# Nanobody designs against a Flavobacteriales acetyltransferase

The target is an acetyltransferase from a Flavobacteriales bacterium, possibly a single domain of it: MICKIYRNIFKIKDKFLSNIRILHLKMKYPNIEIIGTTYIARNCEIVCVDGGKMILKNAHINYGSFVFCANGAELIIDSAYIGMNSVVVALEKIHIKPNCEIAEMVVIRDQDHQHNLSGIPIKEQGFNSNPIIINENVWIGAKATILKGVEITANSVVGANAVVTKSIIKPSVVAGTPAKEIIKKIK

The starting nanobody, numbered sequentially along its chain, is: EVQLQASGGGLVQPGGSLRLSCAASGITVSRSLMSWYRQAPGKQREVVATITPAGITLYQDSVEGRFTISRDMAKNTVYLQMNSLKPEDTAVYFCNAETARGGAASYWGQGTQVTVSS

Co-folded model of the target and the binder:
Amino acid sequence: MICKIYRNIFKIKDKFLSNIRILHLKMKYPNIEIIGTTYIARNCEIVCVDGGKMILKNAHINYGSFVFCANGAELIIDSAYIGMNSVVVALEKIHIKPNCEIAEMVVIRDQDHQHNLSGIPIKEQGFNSNPIIINENVWIGAKATILKGVEITANSVVGANAVVTKSIIKPSVVAGTPAKEIIKKIK
Amino acid sequence: EVQLQASGGGLVQPGGSLRLSCAASGITVSRSLMSWYRQAPGKQREVVATITPAGITLYQDSVEGRFTISRDMAKNTVYLQMNSLKPEDTAVYFCNAETARGGAASYWGQGTQVTVSS
């Protein structure tokens, strides 16, 4: 009984602190729209600058996650769970659609550094970006990486530690580095 | 504490059927990624069937049309109905649950032996 009472008190405190964090984000970043039952855990860094637009709708962003939107990009997280210490960085467009479960330490980036100019350091070459779309009911396992330009079809599963370099165009389970289909949906 | 108890293995003739069960406690099967894996002697453990929280079923090519993954939410149990069994289906079968939340991401049940031989 005492342990259950303790857990309930911590839940109330956590929700209250999340609401305070949401208020602060709305005041600090006018281009962040936070809608509905969104929860933001402690130690998250959520940033929307340089003309970016961010929509967090019914989102659950867990401890230590970095969510960043800039360069005129659009970042939408809709009714999805983002696990602990995950990284979501949009410089063009990232859309995470409803009922996605994204586990801990996942990286979703719609950009990489340019490296095709000879004689110029990579850090000075800028970025190439392409949109990422994660459709409904997608499961992304711990420590997976989603690269620029990837669209993941609804109801797909990305295995832990997978590196997704190409779009998943039919519901499937993908795994590995680079990720490849290992089983497929029967309907 | 999460516990997965797999059962239903046995010896069966080619063409026969078996139904594996995985009773779960400490997690809710409808909110977890539930999978059956198998491991034949000397081979790596491989995923055979997966059911997502949304109820979408996914199967390895070699078992498609013969195996059916399902769940009973009232009993908090996942099943694998195995029909038209072949000798190459011989393996130890494991139930797996994955959650996206909390500290532990993956839980395994004890294996249950399935042997298909004439």

None of these binders has been made or tested, and all structures and binding effects are predictions.

## 1. Ile56Gln/Ala100Leu/Arg101Val

How does the starting nanobody, the first incumbent, respond to Ile56Gln/Ala100Leu/Arg101Val in CDR2 and CDR3? Computed binding goes down. CDR2 gains a polar group, while CDR3 trades a positive charge for hydrophobic bulk. Neither sequence docks reliably, so contacts cannot explain the decline.

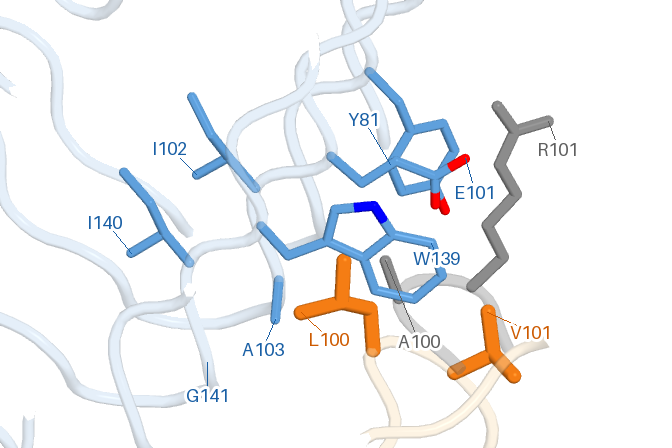
Ala100Leu/Arg101Val near target Tyr81, Glu101 and Trp139, with old side chains gray, new ones orange and target residues blue. Throughout, dashed lines are the polar contacts of just the one model drawn; the text goes by what most predictions agree on, which may be fewer bonds.

## 2. Tyr59Asp/Thr99Met

What follows from Tyr59Asp/Thr99Met, which puts an acid in CDR2 and a flexible nonpolar chain in CDR3? Computed binding is essentially unchanged. The binding mode remains uncertain, and the starting sequence is kept.

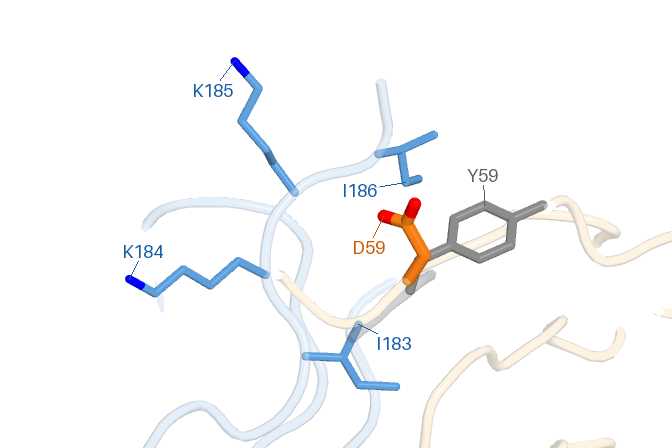
Tyr59Asp beside target residues Ile183 to Ile186.

## 3. Leu33Pro

What does Leu33Pro do in CDR1? It is computed to be unfavorable. Proline restricts the backbone and removes an amide hydrogen, either of which might matter, but there is no dependable model of the complex to check.

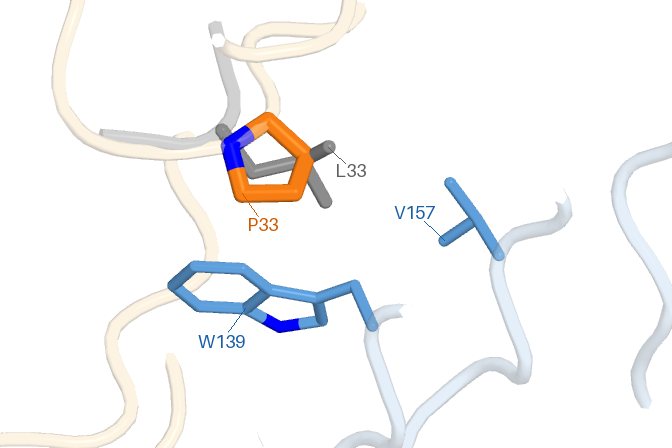
Leu33Pro with target Trp139 and Val157.

## 4. Pro53Trp/Thr99Leu

How does Pro53Trp/Thr99Leu, enlarging one side chain each in CDR2 and CDR3, compare with the incumbent? It underperforms in silico. The added hydrophobic surface produces no settled placement on the target, and the effects of the two changes cannot be separated.

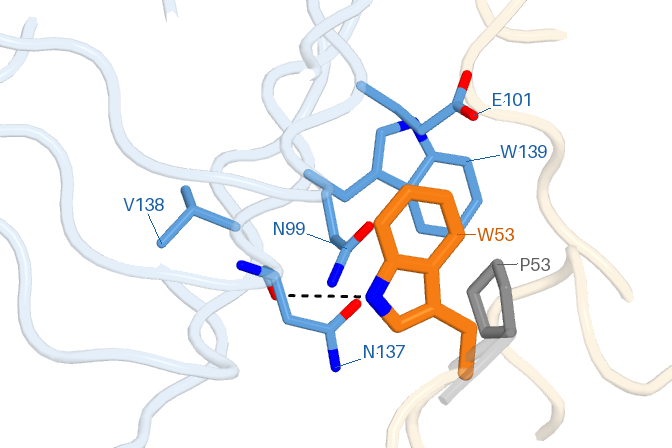
Pro53Trp near target Glu101, Asn137 and Trp139.

## 5. Leu58Trp

What happens when Leu58Trp places the largest aromatic side chain in CDR2? The change is predicted to diminish binding. Indole may be too bulky here, although that is a guess while the docking stays unresolved.

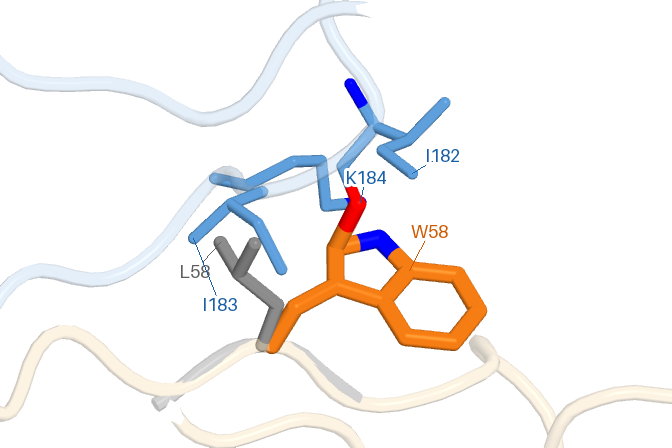
Leu58Trp, with the old binder laid onto the new pose, beside target Ile182, Ile183 and Lys184.

## 6. Leu33Ile/Thr52Ile/Gly103Trp

Where does Leu33Ile/Thr52Ile/Gly103Trp, with one change in each CDR, leave the design? Computed binding goes down. The set moves a side-chain branch, removes a hydroxyl and replaces flexible glycine with a large ring system. No trustworthy contacts emerge to show which matters.

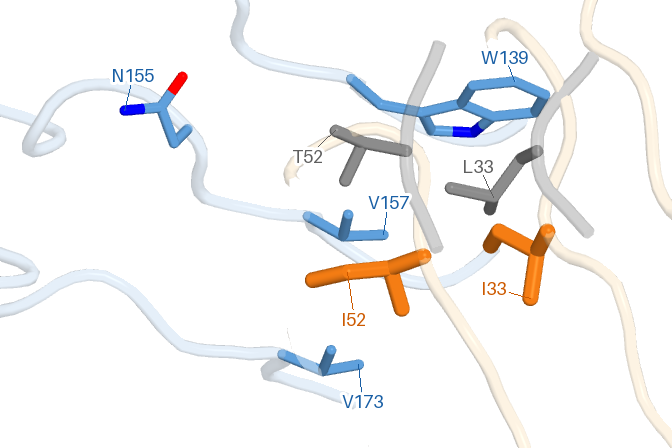
Leu33Ile/Thr52Ile with target Trp139, Asn155, Val157 and Val173.

## 7. Ile56Thr

What is the effect of Ile56Thr, a smaller and more polar residue in CDR2? Computed binding holds about level. Contacts can now be read, with the binder's Thr56 lying against target Asn155 and hydrogen-bonding to it. A plausible hydrogen bond does not guarantee a gain, and the starting sequence remains the incumbent.

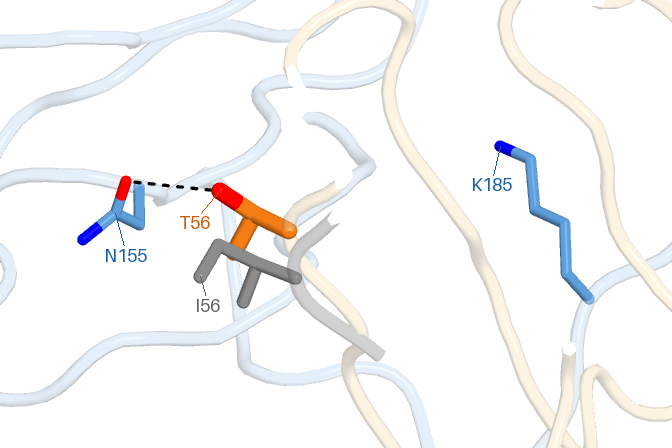
Ile56Thr beside target Asn155 and Lys185.

## 8. Ala54His/Leu58Asn/Thr99Phe

How does Ala54His/Leu58Asn/Thr99Phe fare, with two polar residues entering CDR2 and an aromatic entering CDR3? The combination is computed to be unfavorable. Losing the hydrophobic leucine could contribute, but the nanobody's position is too uncertain to support a structural explanation.

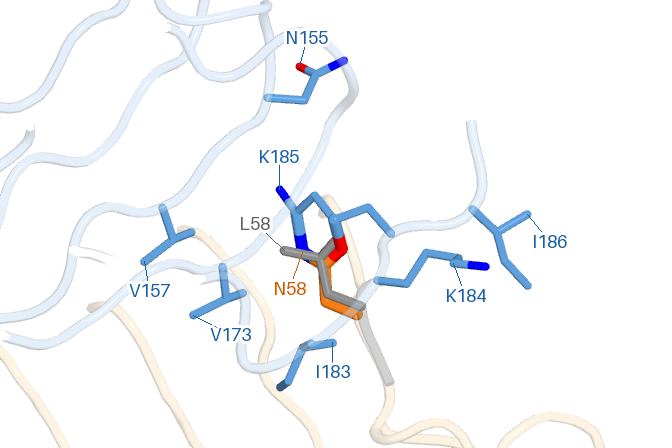
Leu58Asn near target Val173, Ile183, Lys184 and Lys185.

## 9. Gly103Arg

What comes of Gly103Arg, which adds a long, positively charged side chain to CDR3? It is predicted to boost binding, and this design becomes the incumbent. The nanobody now adopts a credible pose, with its Arg103 resting against target Met84.

Arginine's hydrocarbon stem suits a methionine neighbor, and replacing glycine may also restrain the loop. Arg103 forms no salt bridge in the model, so charge pairing is not an evident explanation.

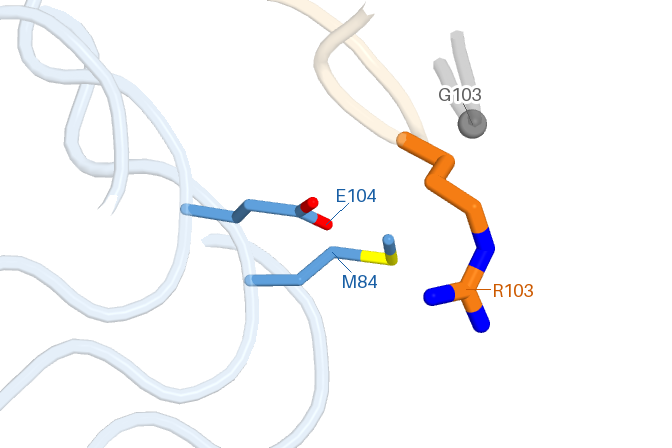
Gly103Arg with target Met84 and Glu104.

## 10. Leu58Phe/Tyr59Thr

What results from Leu58Phe/Tyr59Thr, adding a ring at one CDR2 position and removing one at the next? The modelled interface improves, and both changes carry forward. The binder's Leu58 already touches target Ser172, Val173, Ile183, Lys184 and Lys185. Phe58 keeps all of these and also reaches Pro171.

Binder Thr59, like tyrosine before it, sits against target Ile186 and makes a backbone-to-backbone hydrogen bond with Lys184, a bond that needs no particular side chain. Fuller coverage of the target's strands by the flat phenyl ring is a plausible source of the gain, though neither change is tried alone.

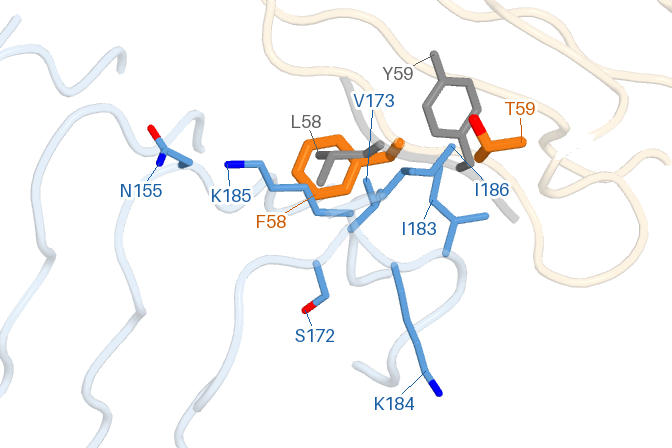
Leu58Phe/Tyr59Thr against target Ser172, Val173 and Ile183 to Ile186.

## 11. Thr52Leu/Ala54Tyr/Arg101Ile

How does the new incumbent respond to Thr52Leu/Ala54Tyr/Arg101Ile in CDR2 and CDR3? The modelled interface deteriorates sharply, and reliable docking is lost. In the incumbent, Thr52 only grazes target Val157 and Ala54 only grazes Asn137. Binder Arg101 lies against target Tyr81 and forms a salt bridge with target Glu101.

Isoleucine cannot supply that charge pair, and the larger CDR2 residues may crowd the surface. Any of the three could be responsible.

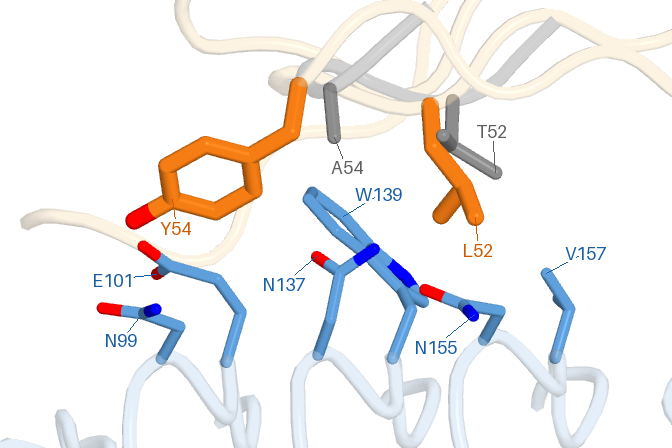
Thr52Leu/Ala54Tyr near target Asn137, Trp139 and Val157.

## 12. Ile56Val/Thr57Ala/Thr59Tyr

What does Ile56Val/Thr57Ala/Thr59Tyr do, trimming two CDR2 side chains and restoring the original tyrosine? It outperforms the incumbent in silico and takes its place. Binder Val56 touches target Asn155 and Lys185, as isoleucine did, and Ala57 brushes Lys185 and Ile186, as threonine did. Tyr59 retains the backbone bond to target Lys184 and the contact with Ile186.

Because the partners stay the same, they do not explain the gain. Tyrosine may cover Ile186 better, or the smaller neighbors may let the loop settle more comfortably.

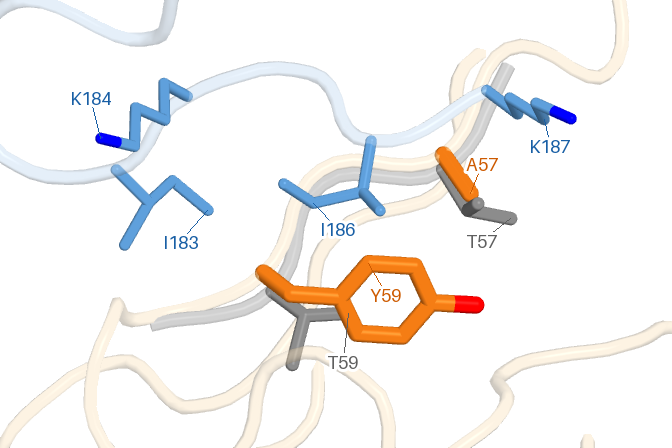
Thr59Tyr/Thr57Ala beside target Ile183, Lys184, Ile186 and Lys187.

## 13. Leu33Gln

What happens with Leu33Gln, which gives CDR1 an amide of similar size to leucine? Computed binding goes down steeply, and the pose is no longer dependable. In the incumbent, Leu33 nestles against target Trp139 and Val157, both hydrophobic.

Glutamine probably pays to shed water there without finding a good hydrogen-bond partner. As a lone change, it shows directly how sensitive the prediction is to this position.

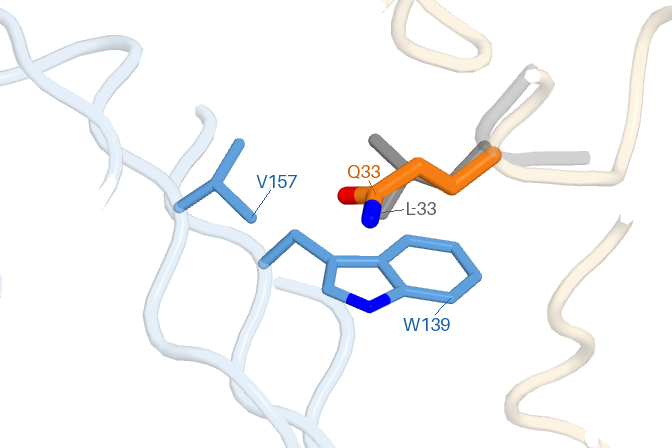
Leu33Gln facing target Trp139 and Val157.

## 14. Phe58Glu/Glu98Val/Ala100His

How does Phe58Glu/Glu98Val/Ala100His fare, adding an acid to CDR2 while removing one from CDR3 and enlarging a nearby alanine? It is computed to be strongly unfavorable, leaving no clear binding mode. The incumbent's Phe58 spans the target patch around Pro171, Val173 and Ile183. Its Glu98 just reaches target Trp139, and its Ala100 fits against Ala103 and Trp139.

Despite the target lysines nearby, a carboxylate is probably a poor substitute for a ring on that largely nonpolar patch. Histidine may also overfill alanine's space, so the loss cannot be assigned to one change.

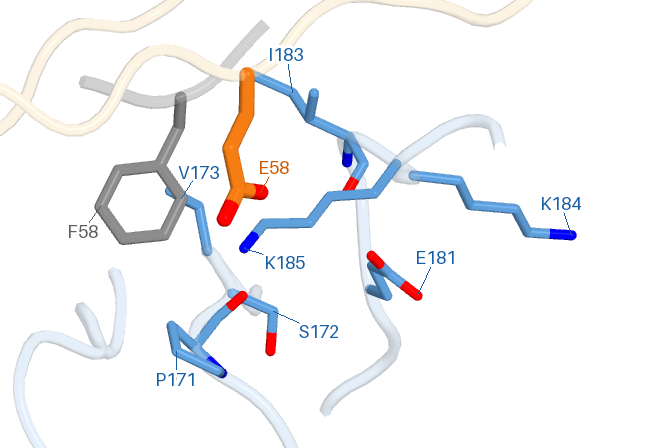
Phe58Glu near target Pro171, Val173, Ile183, Lys184 and Lys185.

## 15. Leu33Val/Phe58Leu

What is the result of Leu33Val/Phe58Leu, which shrinks a side chain in each of CDR1 and CDR2 while keeping both hydrophobic? The pair is predicted to diminish binding greatly, and the docking becomes uncertain. Valine may be too short to replace leucine against target Trp139 and Val157, while Leu58 offers less surface to the patch around Val173.

Leu58 supports a credible pose in design 9, which casts suspicion on Val33 or on the combination. Hydrophobicity alone appears insufficient without the matching shape.

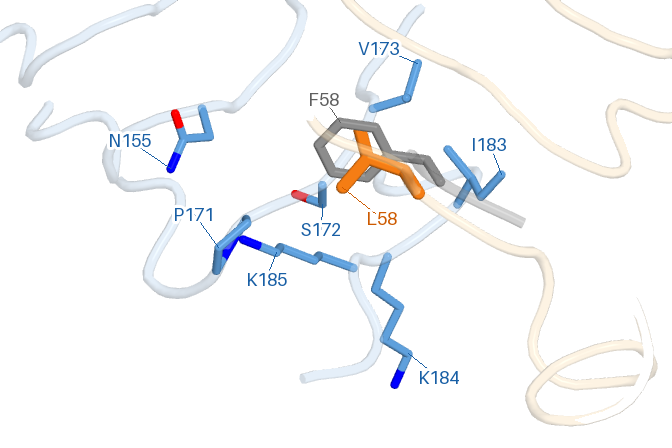
Phe58Leu against target Pro171, Ser172, Val173 and Ile183 to Lys185.

## What the target wants from a binder

The best design overall is design 12, carrying Ile56Val/Thr57Ala/Leu58Phe/Gly103Arg relative to the start: EVQLQASGGGLVQPGGSLRLSCAASGITVSRSLMSWYRQAPGKQREVVATITPAGVAFYQDSVEGRFTISRDMAKNTVYLQMNSLKPEDTAVYFCNAETARGRAASYWGQGTQVTVSS

It far outperforms the starting nanobody in silico, although its modelled interface is only moderately certain.

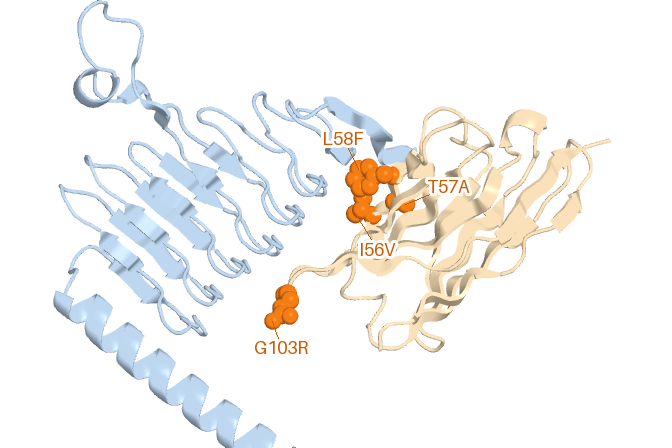
The final complex, with the target pale blue, the binder pale orange and side chains that differ from the start as orange spheres.

The predictions favor hydrophobic side chains of specific shape at two binder positions: Leu33 against target Trp139 and Val157, and Phe58 across the patch formed by Pro171 to Val173 and Ile183 to Lys185. Next door, binder position 59 pairs its backbone with target Lys184 and accepts either tyrosine or threonine. The binder's framework extends this surface, with Val47 on target Ile182 and Ile183, Asp61 in a salt bridge with Lys184, and Glu64 against Ile186.

Elsewhere in CDR2, the favored design has compact residues: Pro53 on target Trp139, Ala54 on Asn137 and Val56 on Asn155 and Lys185. In CDR3, it keeps a small Ala100 against target Ala103 and Trp139 and a positive Arg101 paired with target Glu101, while the backbones of Gly102 and Ala104 hydrogen-bond to target Tyr81 and Glu104, respectively. Arg103 is favored over glycine, though its Met84 contact is not evident in the final model.

The clearest thing to avoid is replacing Leu33, since every design that does so underperforms in silico. The predictions also discourage polar residues or tryptophan at 58, extra bulk at 52 to 54 or 100, and loss of the Arg101 charge, although most of that evidence comes from combined changes.